Changing a nanobody against a YgjP-like metallopeptidase domain

The target is a YgjP-like metallopeptidase domain-containing protein from the Chryseobacterium group: MVIKWMEKRWGSCTRNGKITLNTELVKAPKVCIEYVMVHELCHLVIRNHTKDFYDLQAKIFPDWQKWKEKLEKTLA

The starting nanobody, numbered sequentially along its chain: QVQLQESGGGLVQPGGSLRLSCAASGSDFSTIAAGWYRQVPGKERELVATIMPLGTTRFADSARGRFTISRGNAKNTVYLQMNNLKPEDTAVYYCWSFIYGDGPTFTWGQGTQVTVSS

The predicted pose of the binder on its target:
Amino acid sequence: MVIKWMEKRWGSCTRNGKITLNTELVKAPKVCIEYVMVHELCHLVIRNHTKDFYDLQAKIFPDWQKWKEKLEKTLA
Amino acid sequence: QVQLQESGGGLVQPGGSLRLSCAASGSDFSTIAAGWYRQVPGKERELVATIMPLGTTRFADSARGRFTISRGNAKNTVYLQMNNLKPEDTAVYYCWSFIYGDGPTFTWGQGTQVTVSS
Repeated sequence: MVIKWMEKRWGSCTRNGKITLNTELVKAPKVCIEYVMVHELCHLVIRNHTKDFYDLQAKIFPDWQKWKEKLEKTLA
Repeated sequence: QVQLQESGGGLVQPGGSLRLSCAASGSDFSTIAAGWYRQVPGKERELVATIMPLGTTRFADSARGRFTISRGNAKNTVYLQMNNLKPEDTAVYYCWSFIYGDGPTFTWGQGTQVTVSS
């Protein structure tokens, strides 16, 4: 796992599963960081934000939207 | 390929306790997140508990305060400790894991029956 300043997003993930997290996430609650990690890893299974992507994400993290919204409010 | 094996289900009286185990086996994998769903016949599976990559735990309202989720020392096993069981907890309990091996996969176990009855 690598931490790096990023202008446009909270995280990214390579095809090899290397997760990069935005340095701004150090200010966020742990659960919001976990949301970003799960979100990026789901993209290795389903590339686009389709219904299938959100179904997969919700299986892992059913209340993901709450924490996405909290993250955006906290670090806006 | 990673396989999940549940154990620990069975028949228990109301107020009793059970500890479910979910063992992941295979080669060259890491467990990212894991949890438990349960299913009553004729109903959809519902979340019971989740343990997240950094250790945050989450529970359904019906399980909060009675159930605990944890990982074993080897981190390839996930436990659900269920206390003060009630008849409405009767269901097939499925473990699930989000696992990174040759790539990330979401995997279900085969299920273990929990029956709470006098």

Nothing here is measured in a lab: all structures and effects on binding are predictions.

What does M52Y do in the nanobody's CDR2, where methionine lies against the target's E34 and F61? The modelled interface improves, and this candidate becomes the parent, the design that new changes build on. Tyrosine keeps both contacts, reaches the target's V38 and I60, and hydrogen bonds to the backbone of I60. Its ring probably fills this nonpolar patch more fully while its hydroxyl adds a polar anchor.

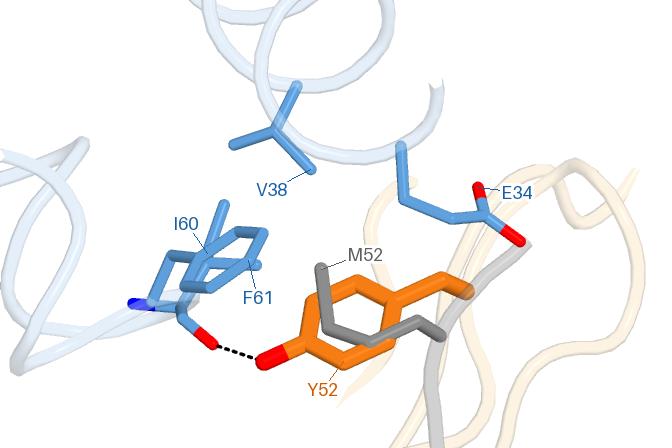
M52Y, with the old side chain in gray, the new one in orange, and the target's E34, V38, I60 and F61 in blue. Each close-up shows one of several predicted models, with close polar atoms joined by dashes; the text goes by what most predictions agree on, which may be fewer bonds.

How does Y100N/P104K fare in CDR3? Y100 hydrogen bonds to the target's N16 backbone and touches N16, G17 and L44, while P104 rests on L44 and V45. The modelled interface improves, and both changes join the parent. N100 only grazes the target's N16, and K104 keeps L44 alone, so the contacts do not explain the gain.

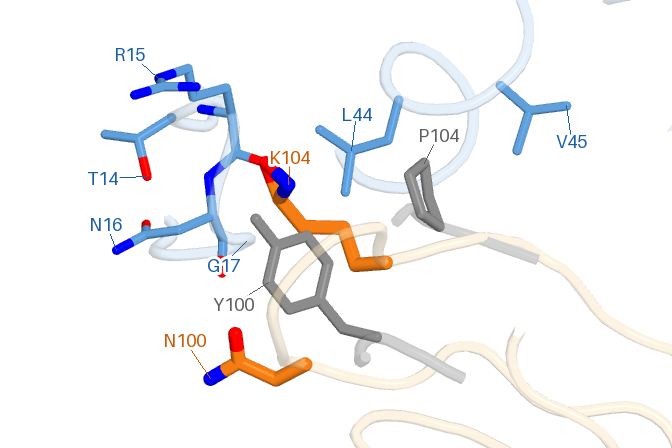
Y100N/P104K near the target's N16, G17, L44 and V45.

What about T56S/K104P? T56, in CDR2, sits against the target's E34 with backbone and side-chain hydrogen bonds, and K104 touches L44. Here the modelled interface deteriorates, and the parent stays. Serine keeps the hydrogen bonds but loses the close packing, while proline meets the target's L41, L44 and V45. Extra contacts evidently do not guarantee a better design.

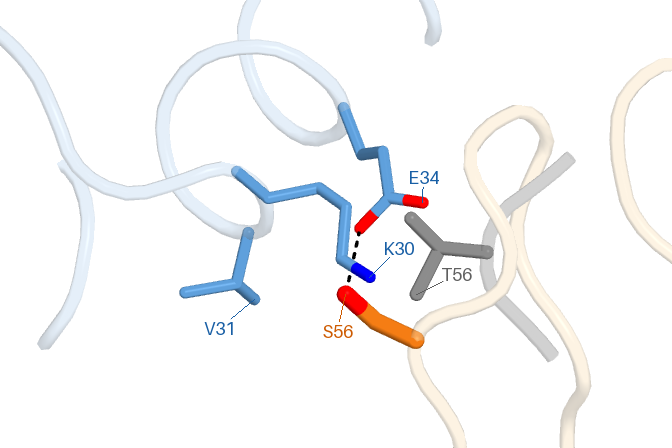
T56S beside the target's K30, V31 and E34.

Next, what happens with L54Q/R58P/G101A? In CDR2, L54 lies across the target's K30, I33, E34 and M37, with backbone hydrogen bonds to K30 and E34, and R58 forms a salt bridge with D63. G101, in CDR3, brushes the target's N16. The modelled interface deteriorates sharply, leaving no reliable placement for the nanobody. Putting an amide on a greasy patch and a proline into the backbone could each be costly.

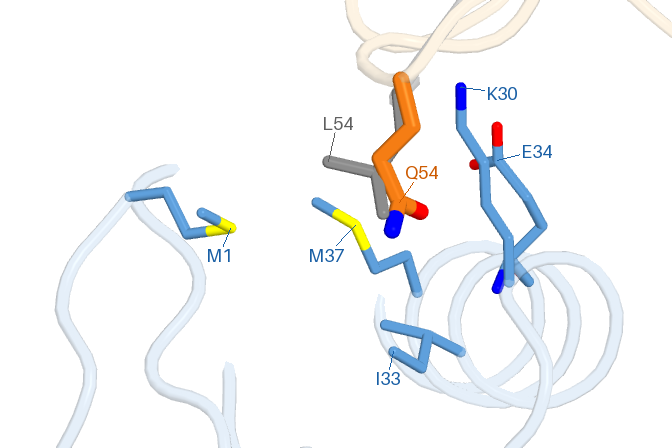
L54Q overlaid on the parent's pose, near the target's K30, I33, E34 and M37.

Where does T50Y/Y52V/R58Y lead? T50, in CDR2, hardly reaches the target's I60. Y52 contacts E34, V38, F61 and the I60 backbone, and R58 pairs with D63. Again the modelled interface deteriorates badly, and the binding position becomes uncertain. Valine can supply neither tyrosine's reach nor its hydroxyl, a plausible cause, though the other changes may contribute.

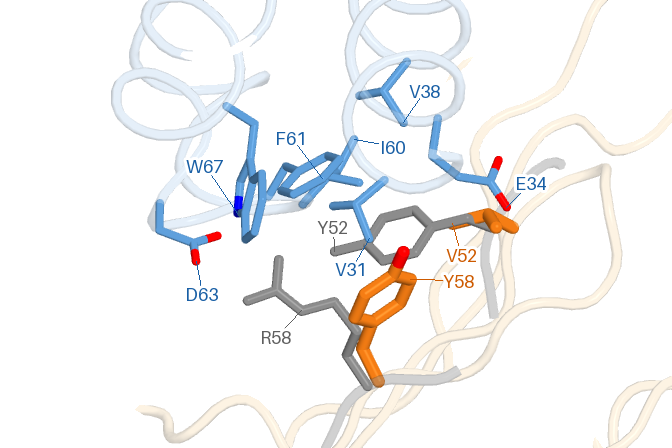
R58Y and Y52V overlaid on the parent's pose, near the target's E34, V38, I60, F61 and D63.

What comes of R58Q/N100G, which replaces the arginine paired with the target's D63 and the asparagine grazing its N16? The modelled interface deteriorates by a wide margin. Q58 settles against the target's F61 without a salt bridge, and G100 has no lasting contact. The lost charge pair may matter, as may a floppier CDR3.

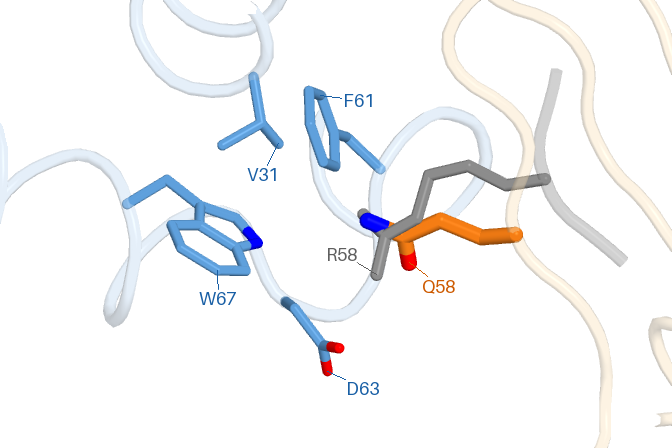
R58Q with the target's V31, F61, D63 and W67.

And R58Y alone, at the residue that bridges to the target's D63? The modelled interface deteriorates, though less severely. The ring lies on the target's P62 and D63, which in this parent apparently does not make up for the salt bridge.

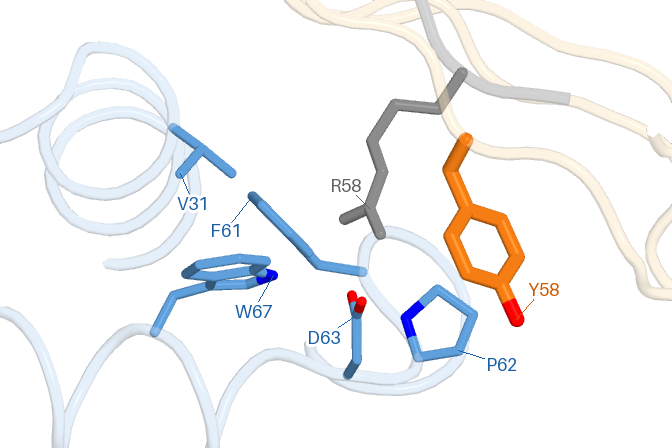
R58Y beside the target's F61, P62, D63 and W67.

How does the design respond to L54V/N100D? L54 covers the target's helix at K30, I33, E34 and M37, whereas N100 only skims N16. The result is a large deterioration of the modelled interface, with no dependable pose. Valine is shorter than leucine and may not span the patch, although the new negative charge is also a suspect.

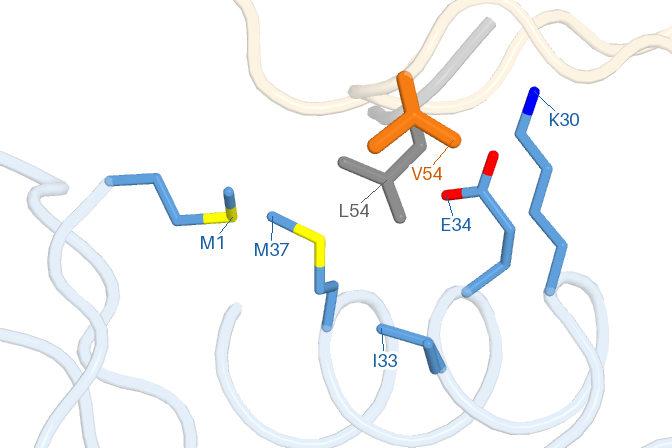
L54V overlaid on the parent's pose, near the target's K30, I33, E34 and M37.

What does T56S do by itself, removing a methyl group from a residue that touches and hydrogen bonds to the target's E34? The modelled interface deteriorates steeply, and the nanobody can no longer be placed with confidence. Serine kept those hydrogen bonds in the T56S/K104P candidate, so the contacts offer little explanation for so large an effect.

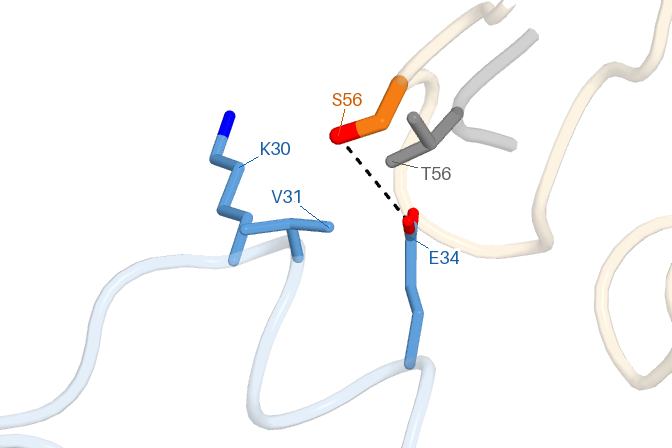
T56S near the target's K30, V31 and E34.

What if the changes are T56S/R58M, at the residues that hold the target's E34 and D63? The modelled interface deteriorates relative to the parent, but a pose survives. S56 retains all of threonine's interactions with the target's E34, and M58 leans on P62. Losing the salt bridge is a possible cost, while the effect of serine seems to depend on its company.

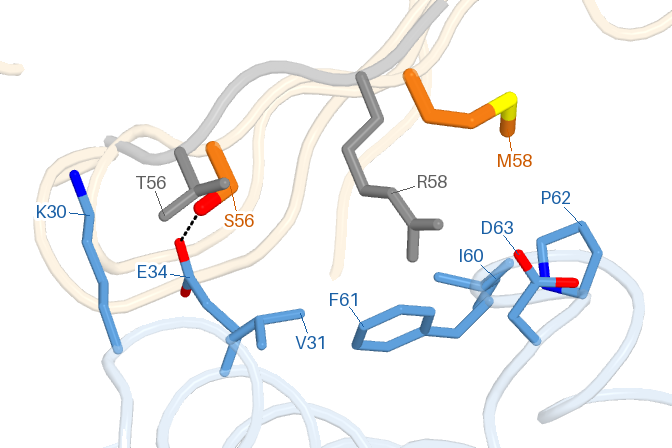
T56S/R58M with the target's E34, F61, P62 and D63.

How does T56I/K104R turn out, given that T56 hydrogen bonds to the target's E34 and K104 rests against L44? The modelled interface deteriorates greatly, and no clear pose emerges. Arginine preserves lysine's charge, but isoleucine has no hydroxyl to offer the target's glutamate, making it the likelier cause.

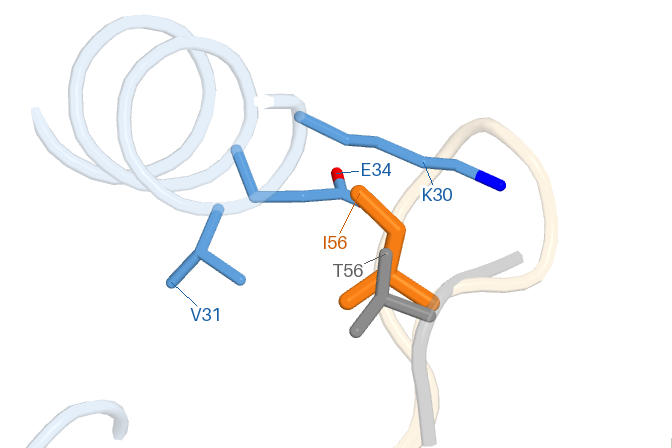
T56I overlaid on the parent's pose, near the target's K30, V31 and E34.

What follows from L54G/K104E, at the leucine spanning the target's helix from K30 to M37 and the lysine touching L44? A severe deterioration of the modelled interface follows, with the placement unresolved. Glycine removes the side chain that covered the target's I33 and M37, and glutamate reverses a charge in CDR3. Either could be responsible.

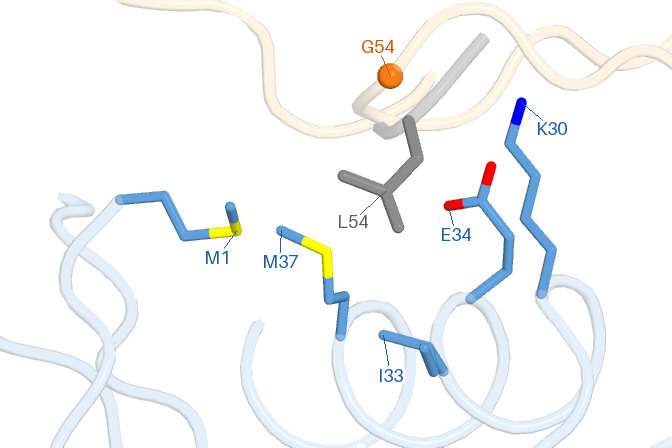
L54G overlaid on the parent's pose, near the target's K30, I33, E34 and M37.

What is the effect of T50S/L54I/F98Y? T50 is at the fringe of the target's I60, L54 covers the patch around I33 and M37, and F98, in CDR3, sits against L41, C42 and I60. Conservative as these changes look, the modelled interface deteriorates drastically and yields no trustworthy pose. Isoleucine branches nearer the backbone than leucine, and tyrosine brings a hydroxyl to a nonpolar site, so either may fit poorly.

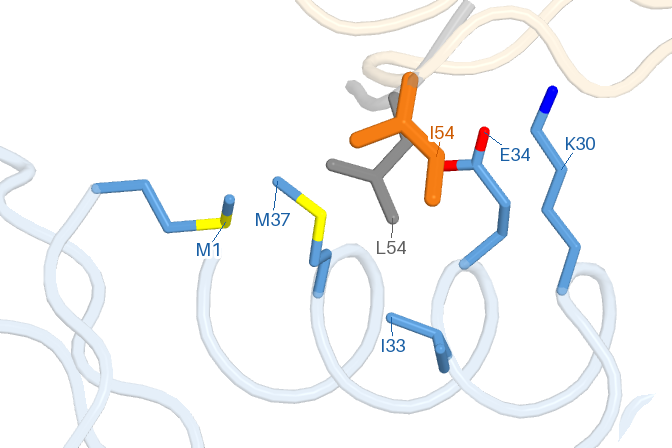
L54I near the target's K30, I33, E34 and M37.

How about P53I/L54F/T56S, all in CDR2? P53 touches the target's M37, L54 spans K30, I33, E34 and M37, and T56 hydrogen bonds to E34. The modelled interface improves, giving a new parent with all three changes. I53 and F54 keep their predecessors' contacts, and S56 keeps the hydrogen bonds while meeting the target's V31. Elsewhere, the nanobody's I32, R58 and F98 gain contacts with the target's M37, W67 and V38, respectively. Larger hydrophobic side chains may seat the loop more snugly, but no single change can take the credit.

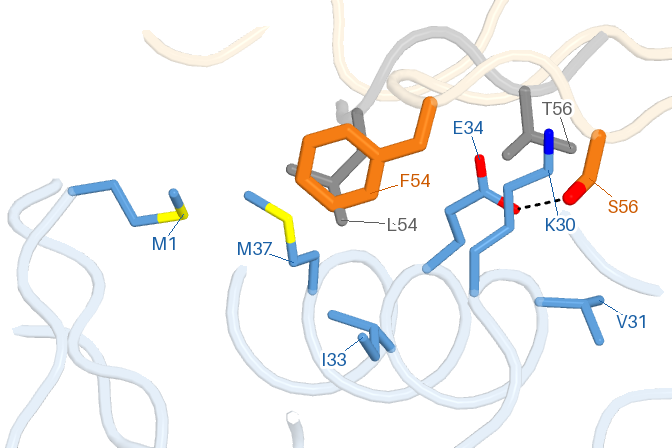
L54F and T56S with the target's K30, V31, I33, E34 and M37.

What does R58Y/D102R do to this parent? R58 pairs with the target's D63 and touches W67, but also lies near the positively charged K66. D102, in CDR3, has no persistent target contact. The modelled interface improves, and both changes are carried forward. Y58 rests on the target's P62 and D63, the nanobody's Y52 trades contact with V38 for I60, and R102 still makes no stable contact. Relief of repulsion from K66 may help, but R58Y alone set back the earlier parent, so the reshaped CDR2 or the charge reversal at 102 could be decisive.

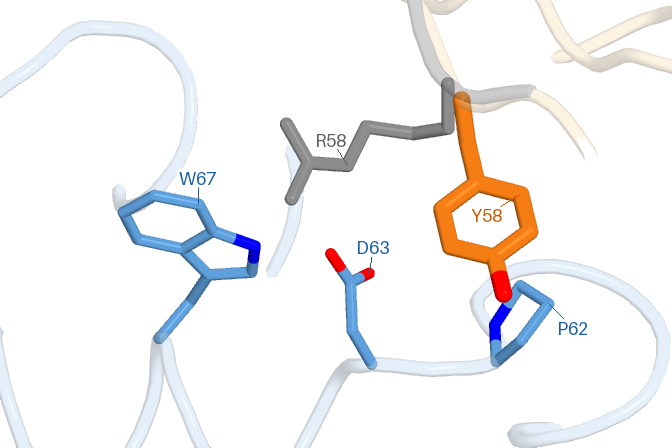
R58Y beside the target's P62, D63 and W67.

What happens with Y58I/F98D, when Y58 lies on the target's P62 and D63, and F98 nestles among V38, L41, C42 and I60? The modelled interface deteriorates heavily and the nanobody shifts. I58 meets the target's V31 and W67, while D98 only brushes A58 and K59. The nanobody's F54 also loses its hydrogen bond to the target's K30. A charged carboxylate is probably a poor substitute for a ring in that hydrophobic site.

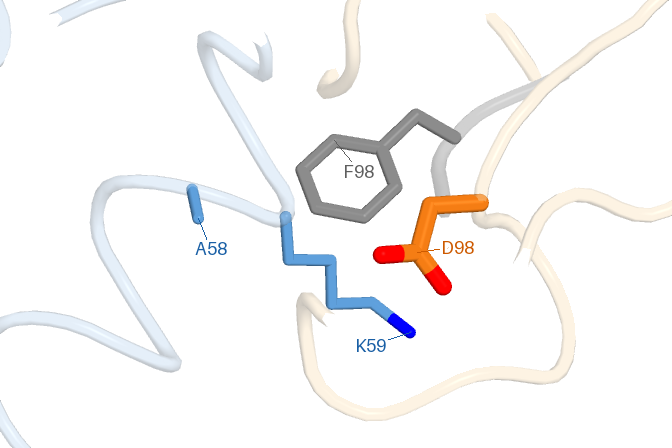
F98D, with the parent overlaid on the candidate's pose, near the target's A58 and K59.

Where does I32T/G55V/F106V leave the design? I32, in CDR1, touches the target's M37 and L41. The backbone of G55, in CDR2, hydrogen bonds to the target's E34, and F106, in CDR3, lies against K59 and I60. The modelled interface deteriorates markedly, without a settled pose. Two hydrophobic side chains shrink, and valine may strain a turn that suits glycine, but these effects cannot be separated.

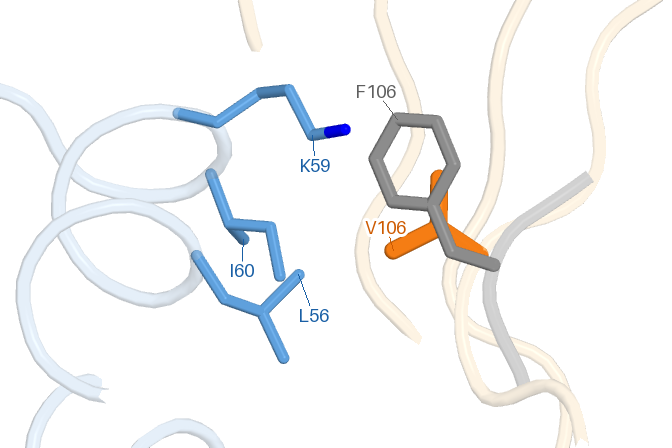
F106V overlaid on the parent's pose, near the target's L56, K59 and I60.

What does Y52W/Y58G/W96M bring? Y52 contacts the target's E34, I60 and F61 and hydrogen bonds to the I60 backbone. Y58 covers the target's P62 and D63, and W96, in CDR3, touches I60. The modelled interface deteriorates sharply, with no convincing placement. Tryptophan lacks tyrosine's hydroxyl and may crowd its site, while the other changes each remove an aromatic ring from the interface.

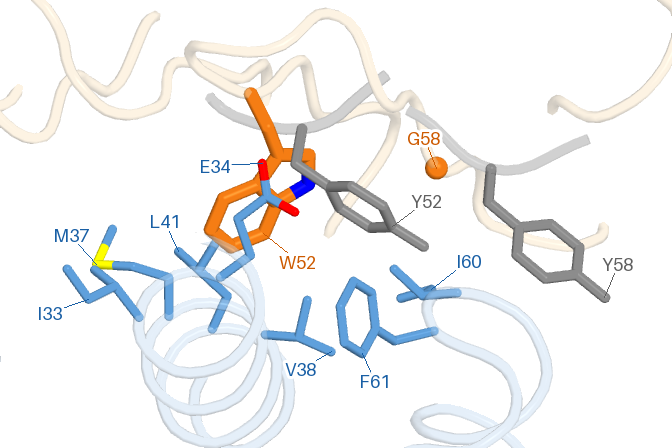
Y52W and Y58G near the target's E34, V38, I60 and F61.

The best design overall is the R58Y/D102R candidate, which carries M52Y/P53I/L54F/T56S/R58Y/Y100N/D102R/P104K relative to the start. Its modelled interface is greatly improved and confidently predicted.

Its sequence is: QVQLQESGGGLVQPGGSLRLSCAASGSDFSTIAAGWYRQVPGKERELVATIYIFGSTYFADSARGRFTISRGNAKNTVYLQMNNLKPEDTAVYYCWSFINGRGKTFTWGQGTQVTVSS

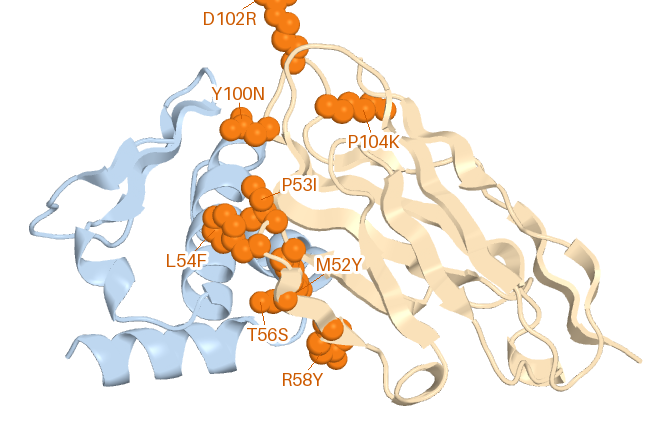
The final complex, with the target in pale blue, the nanobody in pale orange, and side chains that differ from the start as orange spheres.

For this target, the predictions favor hydrophobic coverage of the helical surface, anchored by hydrogen bonds. In CDR2, that means tyrosine at 52 reaching the target's I60 backbone, isoleucine at 53 against M37, and leucine or phenylalanine at 54 across I33 and M37. The target's E34 is held by the backbone of the nanobody's residues 54 to 56 and a small hydroxyl side chain at 56, with serine favored only alongside I53 and F54. At 58, the predictions favor arginine against the target's D63 in the earlier setting, and tyrosine over P62 and D63 in the final one, together with R102.

The nanobody's aromatic W96, F98 and F106 gather around the target's I60, with F98 also covering V38, L41 and C42, and its I32 meets M37 and L41. Around the edge, the nanobody's N100 and framework Y37 hydrogen bond to the backbone of the target's G17 and K59, respectively, while its L47 touches P62 and its T105 touches L41 and V45.

The predictions disfavor candidates with small, polar or beta-branched residues at 54, no hydroxyl at 52 or 56, added polarity at 98, a bulky replacement for G55, or smaller side chains at 32, 96 and 106. Most of these changes came in combinations, so they are cautions about likely causes rather than isolated effects.